Substitutions in a nanobody against a Legionella anti-anti-sigma factor

The target is a putative anti-sigma-B factor antagonist (anti-anti-sigma-B factor) from Legionella.

Target sequence: MTTIKFKPETNLTFKTVVTVRNQLYQAMAESPAEKFCLDLSAVNHCDSAGLALIIEARKLCKQKNKIFDVVGISPETQSLAEFCGVKSLLQFA

Starting nanobody, numbered sequentially along the chain: DVQLVESGGGLVQPGGSLRLSCAASGFTFSSYTMGWFRQAPGKEREFIGAIGKNGLIFYYAVSEKGRFTISRDNSKNTLYLQMNSLRPEDTAVYYCAAFDASMYHFRVERALYWGQGTLVTVSS

Predicted structure:
């Protein structure tokens, strides 16, 4: 049994989100792993498009009966999640 | 000729750290998923984890408890394993292996290439 970790090394913004989304879908959809961890520790900046991608990853994991973890969330990204009213949806581990 | 050469093994005290390297040659390193396995005396070779060709997707065995970090440097054709908080049960020969980039079932018989191994001994 295997845990998948995806660790993007670019910002999560309107400019980058399409590329990162494609990589995330490839990592998640083709694997039999029961747990998916999104590691944001190398992400320096996240806007609302990036936040939407994080929420989408959570939904996809629930759809596929995978455990979803997100780690390495910056204080900036946590503040954005609070401002947008979605902090509770992104239950941080 | 394809070669994978592990290095960095040795004797270390419990609680210590080691960084293993796997130098690759004879193939396009950046096109492969790379993995680490280990084999303790009298046991089968077991999967530790793997890292995708672009360094963004990591696969870890469930038994791994966050003490090991896999990384790669495609400009140097080198795979790394950083091992922290080492315990006597981590004593084993550590092997690197190459897999097809589409692989996500990391079984011994599925590896395309193997290194010779490097011995890690954790003892007081």
């Amino acid at each position: 049994m295997t845990t998948i970790k995806f660790k993007p090394e670019t910002n999560l913004t309107f400019k980058t989100v399409v590329t990162v989304r494609n990589q995330l879908y490839q990592a998640m959809a083709e694997s039999p792993a029961e747990k998916f961890c999104l590691d944001l520790s190398a992400v320096n900046h996240c806007d609302s498009a990036g936040l939407a991608l994080i929420i989408e990853a959570r939904k996809l994991c629930k759809q596929k009966n995978k455990i979803f973890d997100v780690v390495g969330i910056s204080p900036e990204t946590q503040s954005l999640a609070e401002f947008c009213g979605v902090k509770s949806l992104l239950q941080f581990a | 000729d394809v070669q994978l050469v592990e290095s960095g093994g040795g004797l270390v005290q419990p609680g210590g750290s080691l960084r293993l390297s796997c130098a690759a040659s004879g193939f396009t390193f950046s096109s492969y998923t790379m993995g680490w396995f280990r084999q303790a005396p009298g046991k089968e070779r077991e999967f530790i984890g793997a890292i995708g060709k672009n360094g963004l997707i990591f696969y870890y065995a469930v038994s791994e408890k966050g003490r090991f970090t896999i990384s790669r440097d495609n400009s140097k054709n080198t795979l790394y394993l950083q091992m922290n908080s080492l315990r006597p049960e981590d004593t084993a020969v550590y092997y690197c292996a190459a897999f097809d980039a589409s692989m996500y079932h990391f079984r011994v018989e599925r590896a395309l290439y193997w290194g010779q191994g490097t011995l890690v001994t954790v003892s007081s």

All structures here are predicted, and every change in binding is a computational model's assessment of them, not a measurement.

The first trial, Y59H in the nanobody's CDR2, is predicted to diminish binding. Tyr59 rests against the target's Ile4, a hydrophobic strand residue. Histidine is smaller and more polar, so it may cover that side chain less well, but the model cannot place the variant reliably enough to tell. The starting design stays.

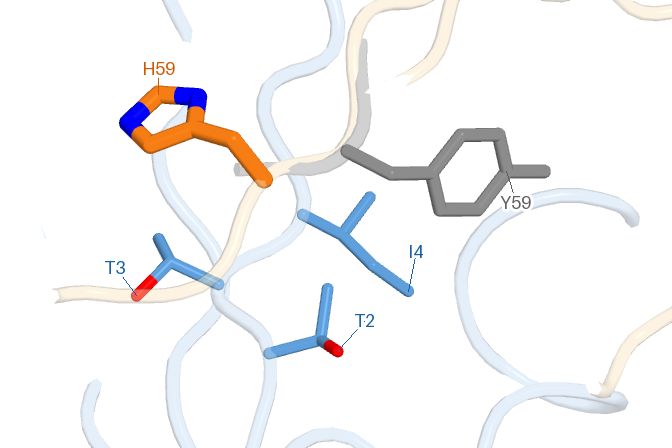
Y59H overlaid on the earlier design's pose, with the old side chain in gray, the new one in orange and target Thr2, Thr3 and Ile4 in blue. These views use one predicted model apiece and draw its polar contacts as dashes; a bond that most other predictions lack is treated as absent in the text.

Next door in CDR2, F58D is also inferior by the score. Phe58 makes a backbone-to-backbone hydrogen bond with target Lys5 and lies against Lys5 and Lys7. An acid might seem a natural partner for two lysines, yet no dependable complex emerges with aspartate. Much of a lysine side chain is hydrocarbon, which an aromatic ring probably covers better than a short acid can.

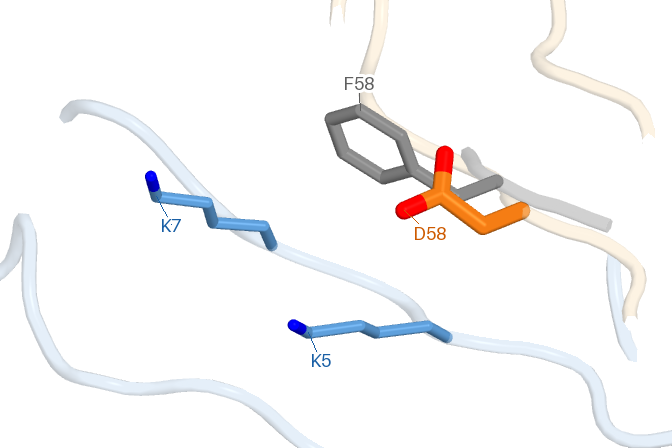
F58D beside target Lys5 and Lys7.

In CDR3, H105D is predicted to boost binding. His105 sits against Pro32 in a target loop, whereas Asp105 has no consistent contact with the target. The contacts therefore do not explain the gain. This variant becomes the best design so far, and H105D is carried forward.

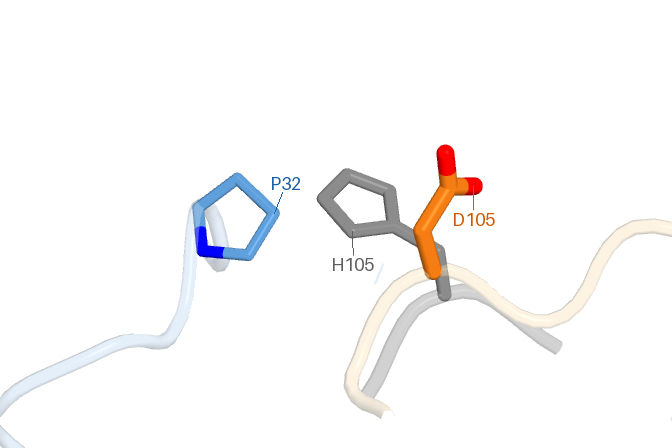
H105D with target Pro32.

On that background, F58E lowers predicted affinity. Glu58 keeps both the backbone hydrogen bond and the packing that Phe58 makes with target Lys5. With the partner unchanged, the difference may lie in the quality of the contact: a flexible, charged side chain offers less nonpolar surface than a ring and is costly to pull out of water.

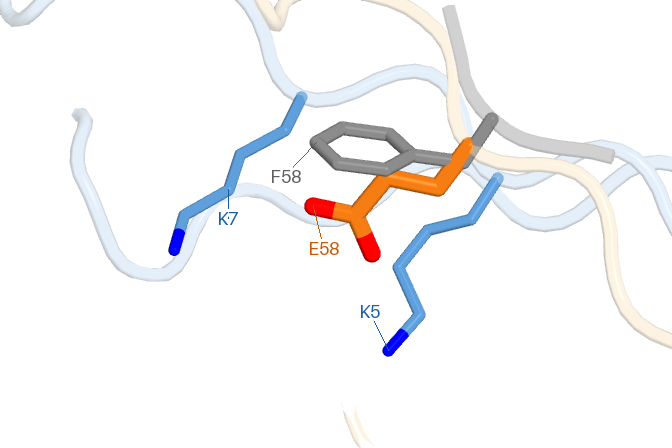
F58E next to Lys5 and Lys7 of the target.

With I57H in CDR2, predicted binding is sharply reduced. Ile57 touches Ala27 on a target helix, a pairing of two nonpolar side chains. The histidine variant has no trustworthy placement, so its contacts are unknown, though a polar ring is plausibly a poor match for this spot.

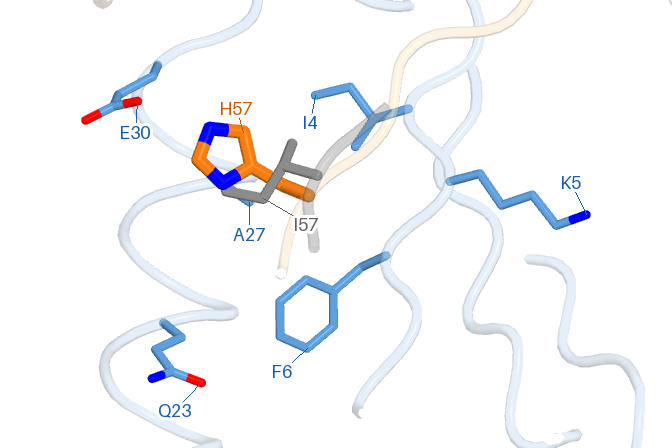
I57H among target Ile4, Lys5, Phe6, Gln23, Ala27 and Glu30.

The neighboring substitution L56D makes the nanobody far less likely to bind, by the model. Leu56 leans on target Phe6 and Glu9 while its backbone hydrogen bonds to that of Lys7. The prediction does not settle on a complex for Asp56. A likely reason is that it removes hydrophobic cover from Phe6 while bringing a negative charge close to Glu9.

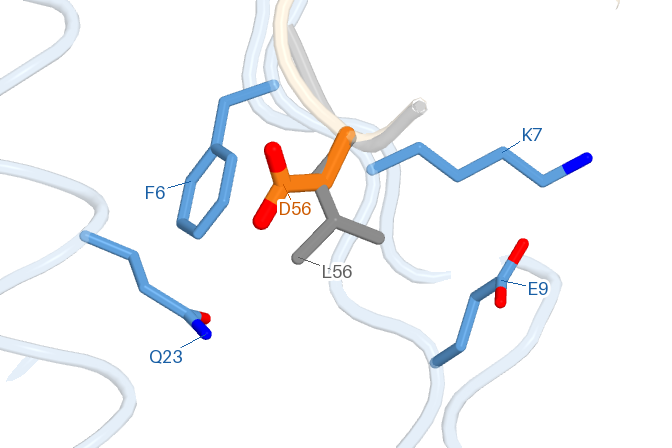
L56D superimposed on the earlier design's pose, with target Phe6, Lys7, Glu9 and Gln23.

The next trial, S102D in CDR3, leaves predicted binding essentially unchanged. Neither serine nor aspartate keeps in contact with the target, which fits the neutral result. The best design so far retains Ser102.

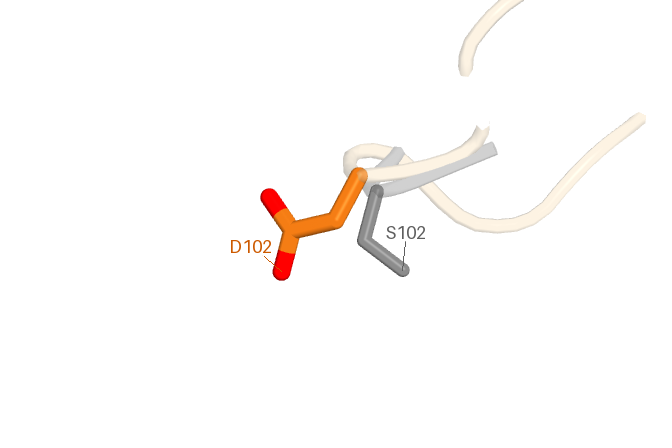
S102D, with no target residue near enough to be drawn.

Two residues along, Y104T gives higher predicted affinity. Tyr104 lies across the target loop at Glu30, Ser31 and Pro32. Threonine keeps the contact with Ser31 and forms hydrogen bonds to the backbone of Ala29 and Ser31, while the nanobody's Asp105 now settles against target Pro32. The smaller side chain may let CDR3 approach the loop more closely, with its hydroxyl at a suitable distance from the backbone. Y104T joins H105D in the best design so far.

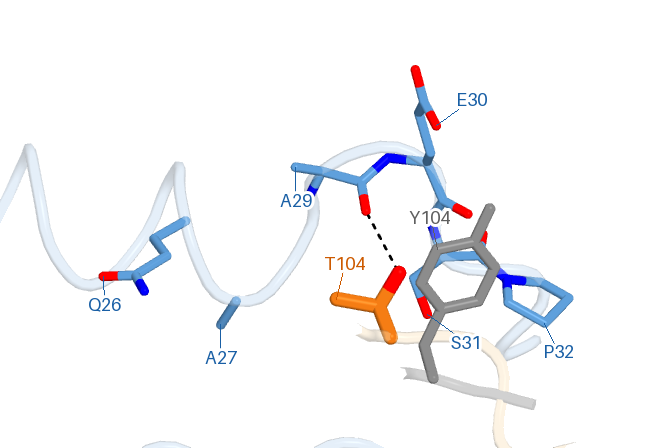
Y104T with target Gln26, Ala27 and the loop from Ala29 to Pro32.

Applied to this updated design, F58D is predicted to diminish binding greatly. Phe58 still has its backbone bond and packing with target Lys5, and the aspartate variant again cannot be positioned with confidence. The CDR3 substitutions apparently do not make the ring dispensable.

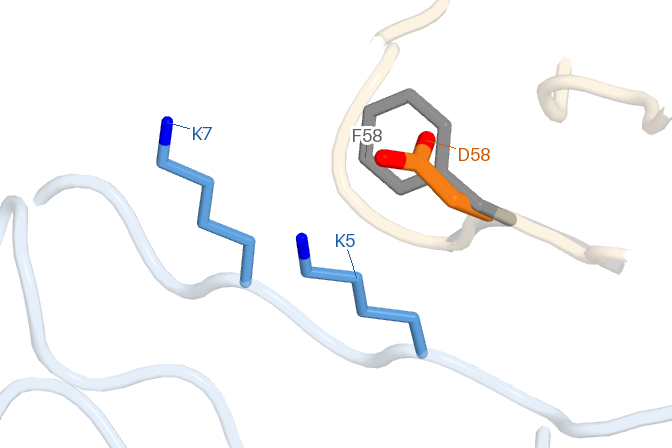
F58D in the design carrying Y104T+H105D, beside target Lys5 and Lys7.

The I57P variant is far inferior by the score. In the best design so far, Ile57 contacts both Phe6 and Ala27 of the target, bridging strand and helix. Proline yields no reliable complex. It has less reach than isoleucine, and its ring constrains the backbone, which could disturb the hydrogen bonds that the nanobody's Leu56 and Phe58 make on either side.

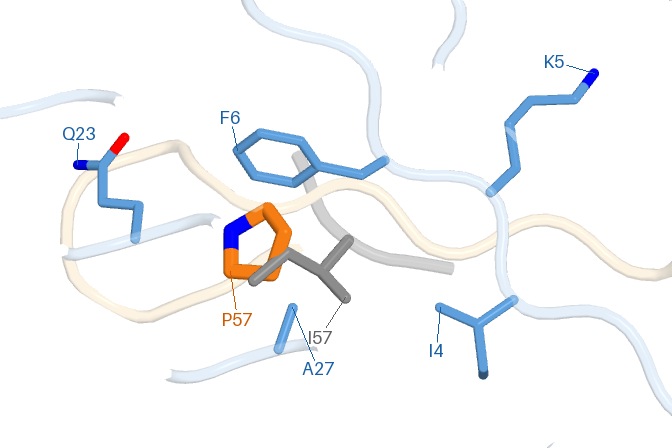
I57P with target Ile4, Lys5, Phe6, Gln23 and Ala27.

Back in CDR3, D105T reduces predicted binding. Asp105 rests on target Pro32, but threonine only grazes Pro32 and Glu30. A looser fit or the loss of negative charge could be responsible. Packing is unlikely to be the whole story, since aspartate outperforms histidine in a design where it lacks this contact.

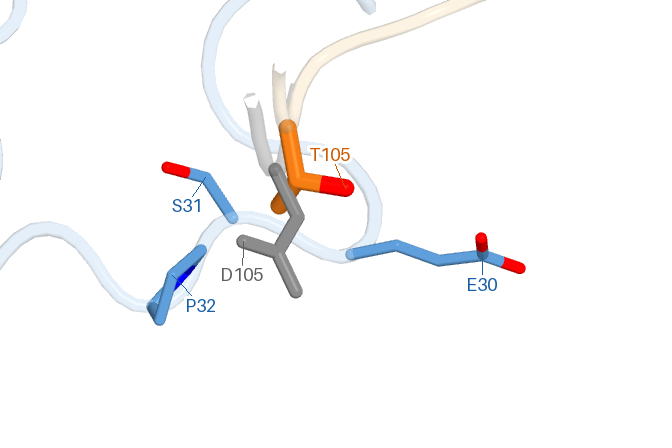
D105T alongside target Glu30, Ser31 and Pro32.

At the same position, D105P also lowers predicted affinity. Pro105 gives up the contact with target Pro32, and the adjacent Thr104 loses both its hydrogen bond to the target's Ala29 backbone and its packing against Ser31. Proline's rigidity may reshape this part of CDR3 and pull its neighbor out of position. Asp105 stays.

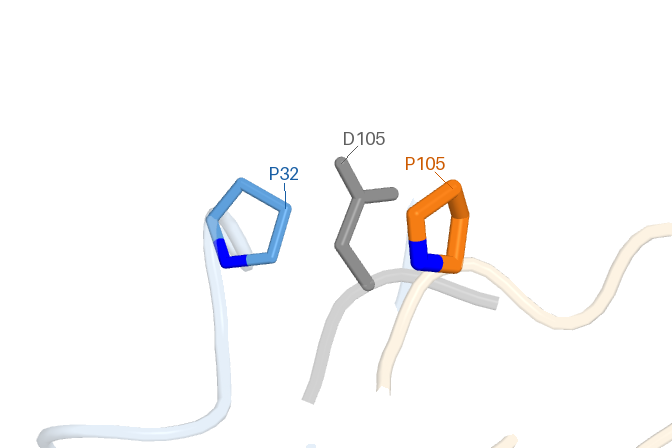
D105P and the target's Pro32.

With I57F, the nanobody is less likely to bind, by the model. Phenylalanine preserves isoleucine's contacts with target Phe6 and Ala27 and reaches Gln23 as well, but the nanobody's Thr104 loses its hydrogen bond to the Ala29 backbone. The bulkier ring may shift how the nanobody sits. The penalty is smaller than for histidine or proline, suggesting that this position prefers a hydrophobic side chain of about isoleucine's size.

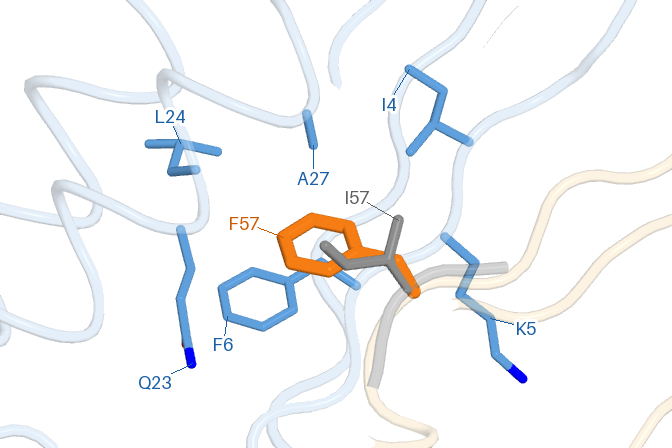
I57F amid target Ile4, Lys5, Phe6, Gln23, Leu24 and Ala27.

Elsewhere in CDR2, G52N is predicted to boost binding substantially. Gly52 has no regular contact with the target, and Asn52 only brushes Gln26 on the target helix. Other contacts move: the nanobody's Ile57 trades Phe6 for Gln26, and Thr104 loses its hydrogen bond to Ala29, so that bond is evidently not essential.

These small shifts do not fully explain so large a gain. One possibility is that replacing a flexible glycine steadies CDR2 in a shape that suits the helix. G52N is kept, making G52N+Y104T+H105D the best design so far.

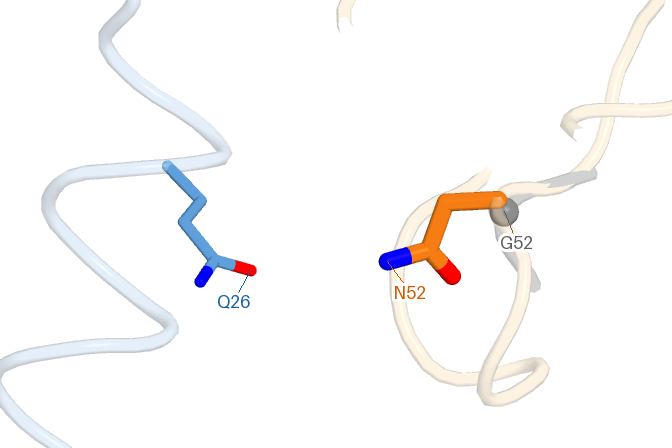
G52N near target Gln26.

Against that design, Y59L has much lower predicted affinity. Leucine keeps tyrosine's contact with target Ile4 and adds Thr2, but CDR3 loses its hold on the target loop. Thr104 no longer lies against Ser31 or hydrogen bonds to the Glu30 backbone, its partner in the best design so far, and Asp105 parts from Pro32. Tyrosine may help set an orientation in which CDR2 and CDR3 can engage together.

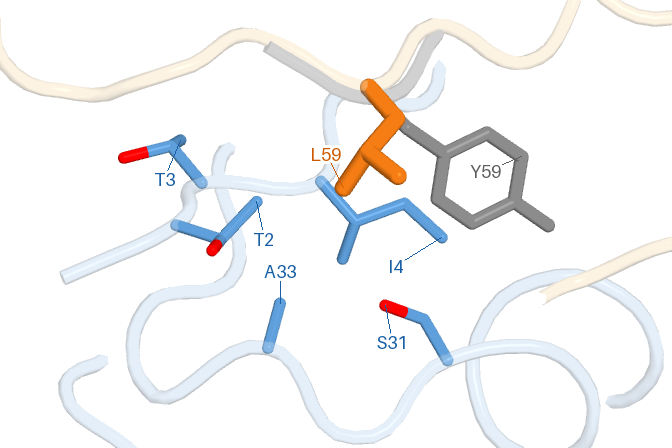
Y59L with target Thr2, Thr3, Ile4, Ser31 and Ala33.

When Y59H is tried on the same background, predicted binding is greatly reduced. His59 still meets target Ile4, but the nanobody's Ile57 separates from Gln26 and its Asp105 from Pro32. As with leucine, the local contact survives while others are lost, which supports the idea that tyrosine's size and shape help position the wider interface.

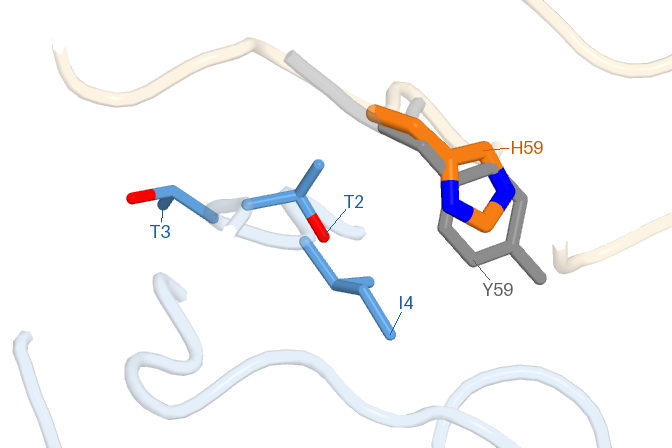
Y59H beside Thr2, Thr3 and Ile4 of the target.

The best design overall is G52N+Y104T+H105D. It is far superior to the starting nanobody by the score, and its interface is predicted with confidence.

Final sequence: DVQLVESGGGLVQPGGSLRLSCAASGFTFSSYTMGWFRQAPGKEREFIGAINKNGLIFYYAVSEKGRFTISRDNSKNTLYLQMNSLRPEDTAVYYCAAFDASMTDFRVERALYWGQGTLVTVSS

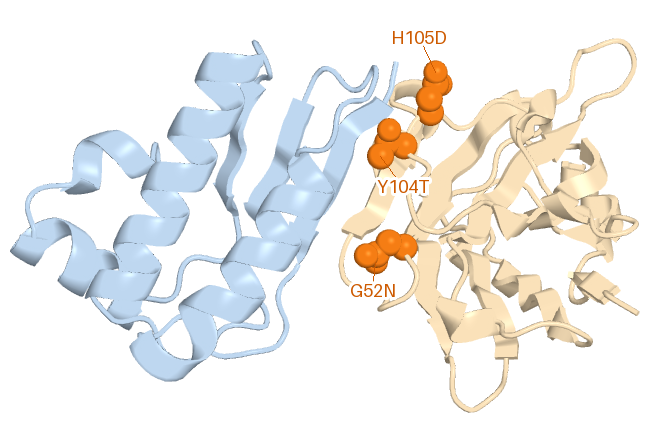
The whole final complex, with the target in pale blue, the nanobody in pale orange and the side chains that differ from the start as orange spheres.

The predictions favor a binder that pairs its backbone with the target's N-terminal strand. Leu56 and Phe58 of CDR2, followed by framework residues Tyr60 and Val62, hydrogen bond to the backbone of target Lys7, Lys5, Thr3 and Met1, respectively, in the alternating pattern of a beta sheet. Hydrophobic and aromatic side chains dress this pairing: Leu56 against target Phe6 and Glu9, Phe58 along Lys5, Tyr59 on Ile4, and Val62 over Met1 and Thr2.

Facing the target helix at Gln26 and Ala27, the model prefers a medium-sized, branched isoleucine at 57 and asparagine over glycine at 52. Facing the loop from Glu30 to Pro32, it prefers short polar side chains in CDR3: a threonine at 104 that can hydrogen bond to the target backbone, and an aspartate at 105.

The predictions argue against aspartate at 56 and either acid at 58, despite the nearby target lysines. They also disfavor histidine or phenylalanine at 57, proline at 57 or 105, and shrinking Tyr59 to leucine or histidine. At 57 and 59, reaching an extra target residue appears to matter less than keeping the strand, helix and loop engaged at once.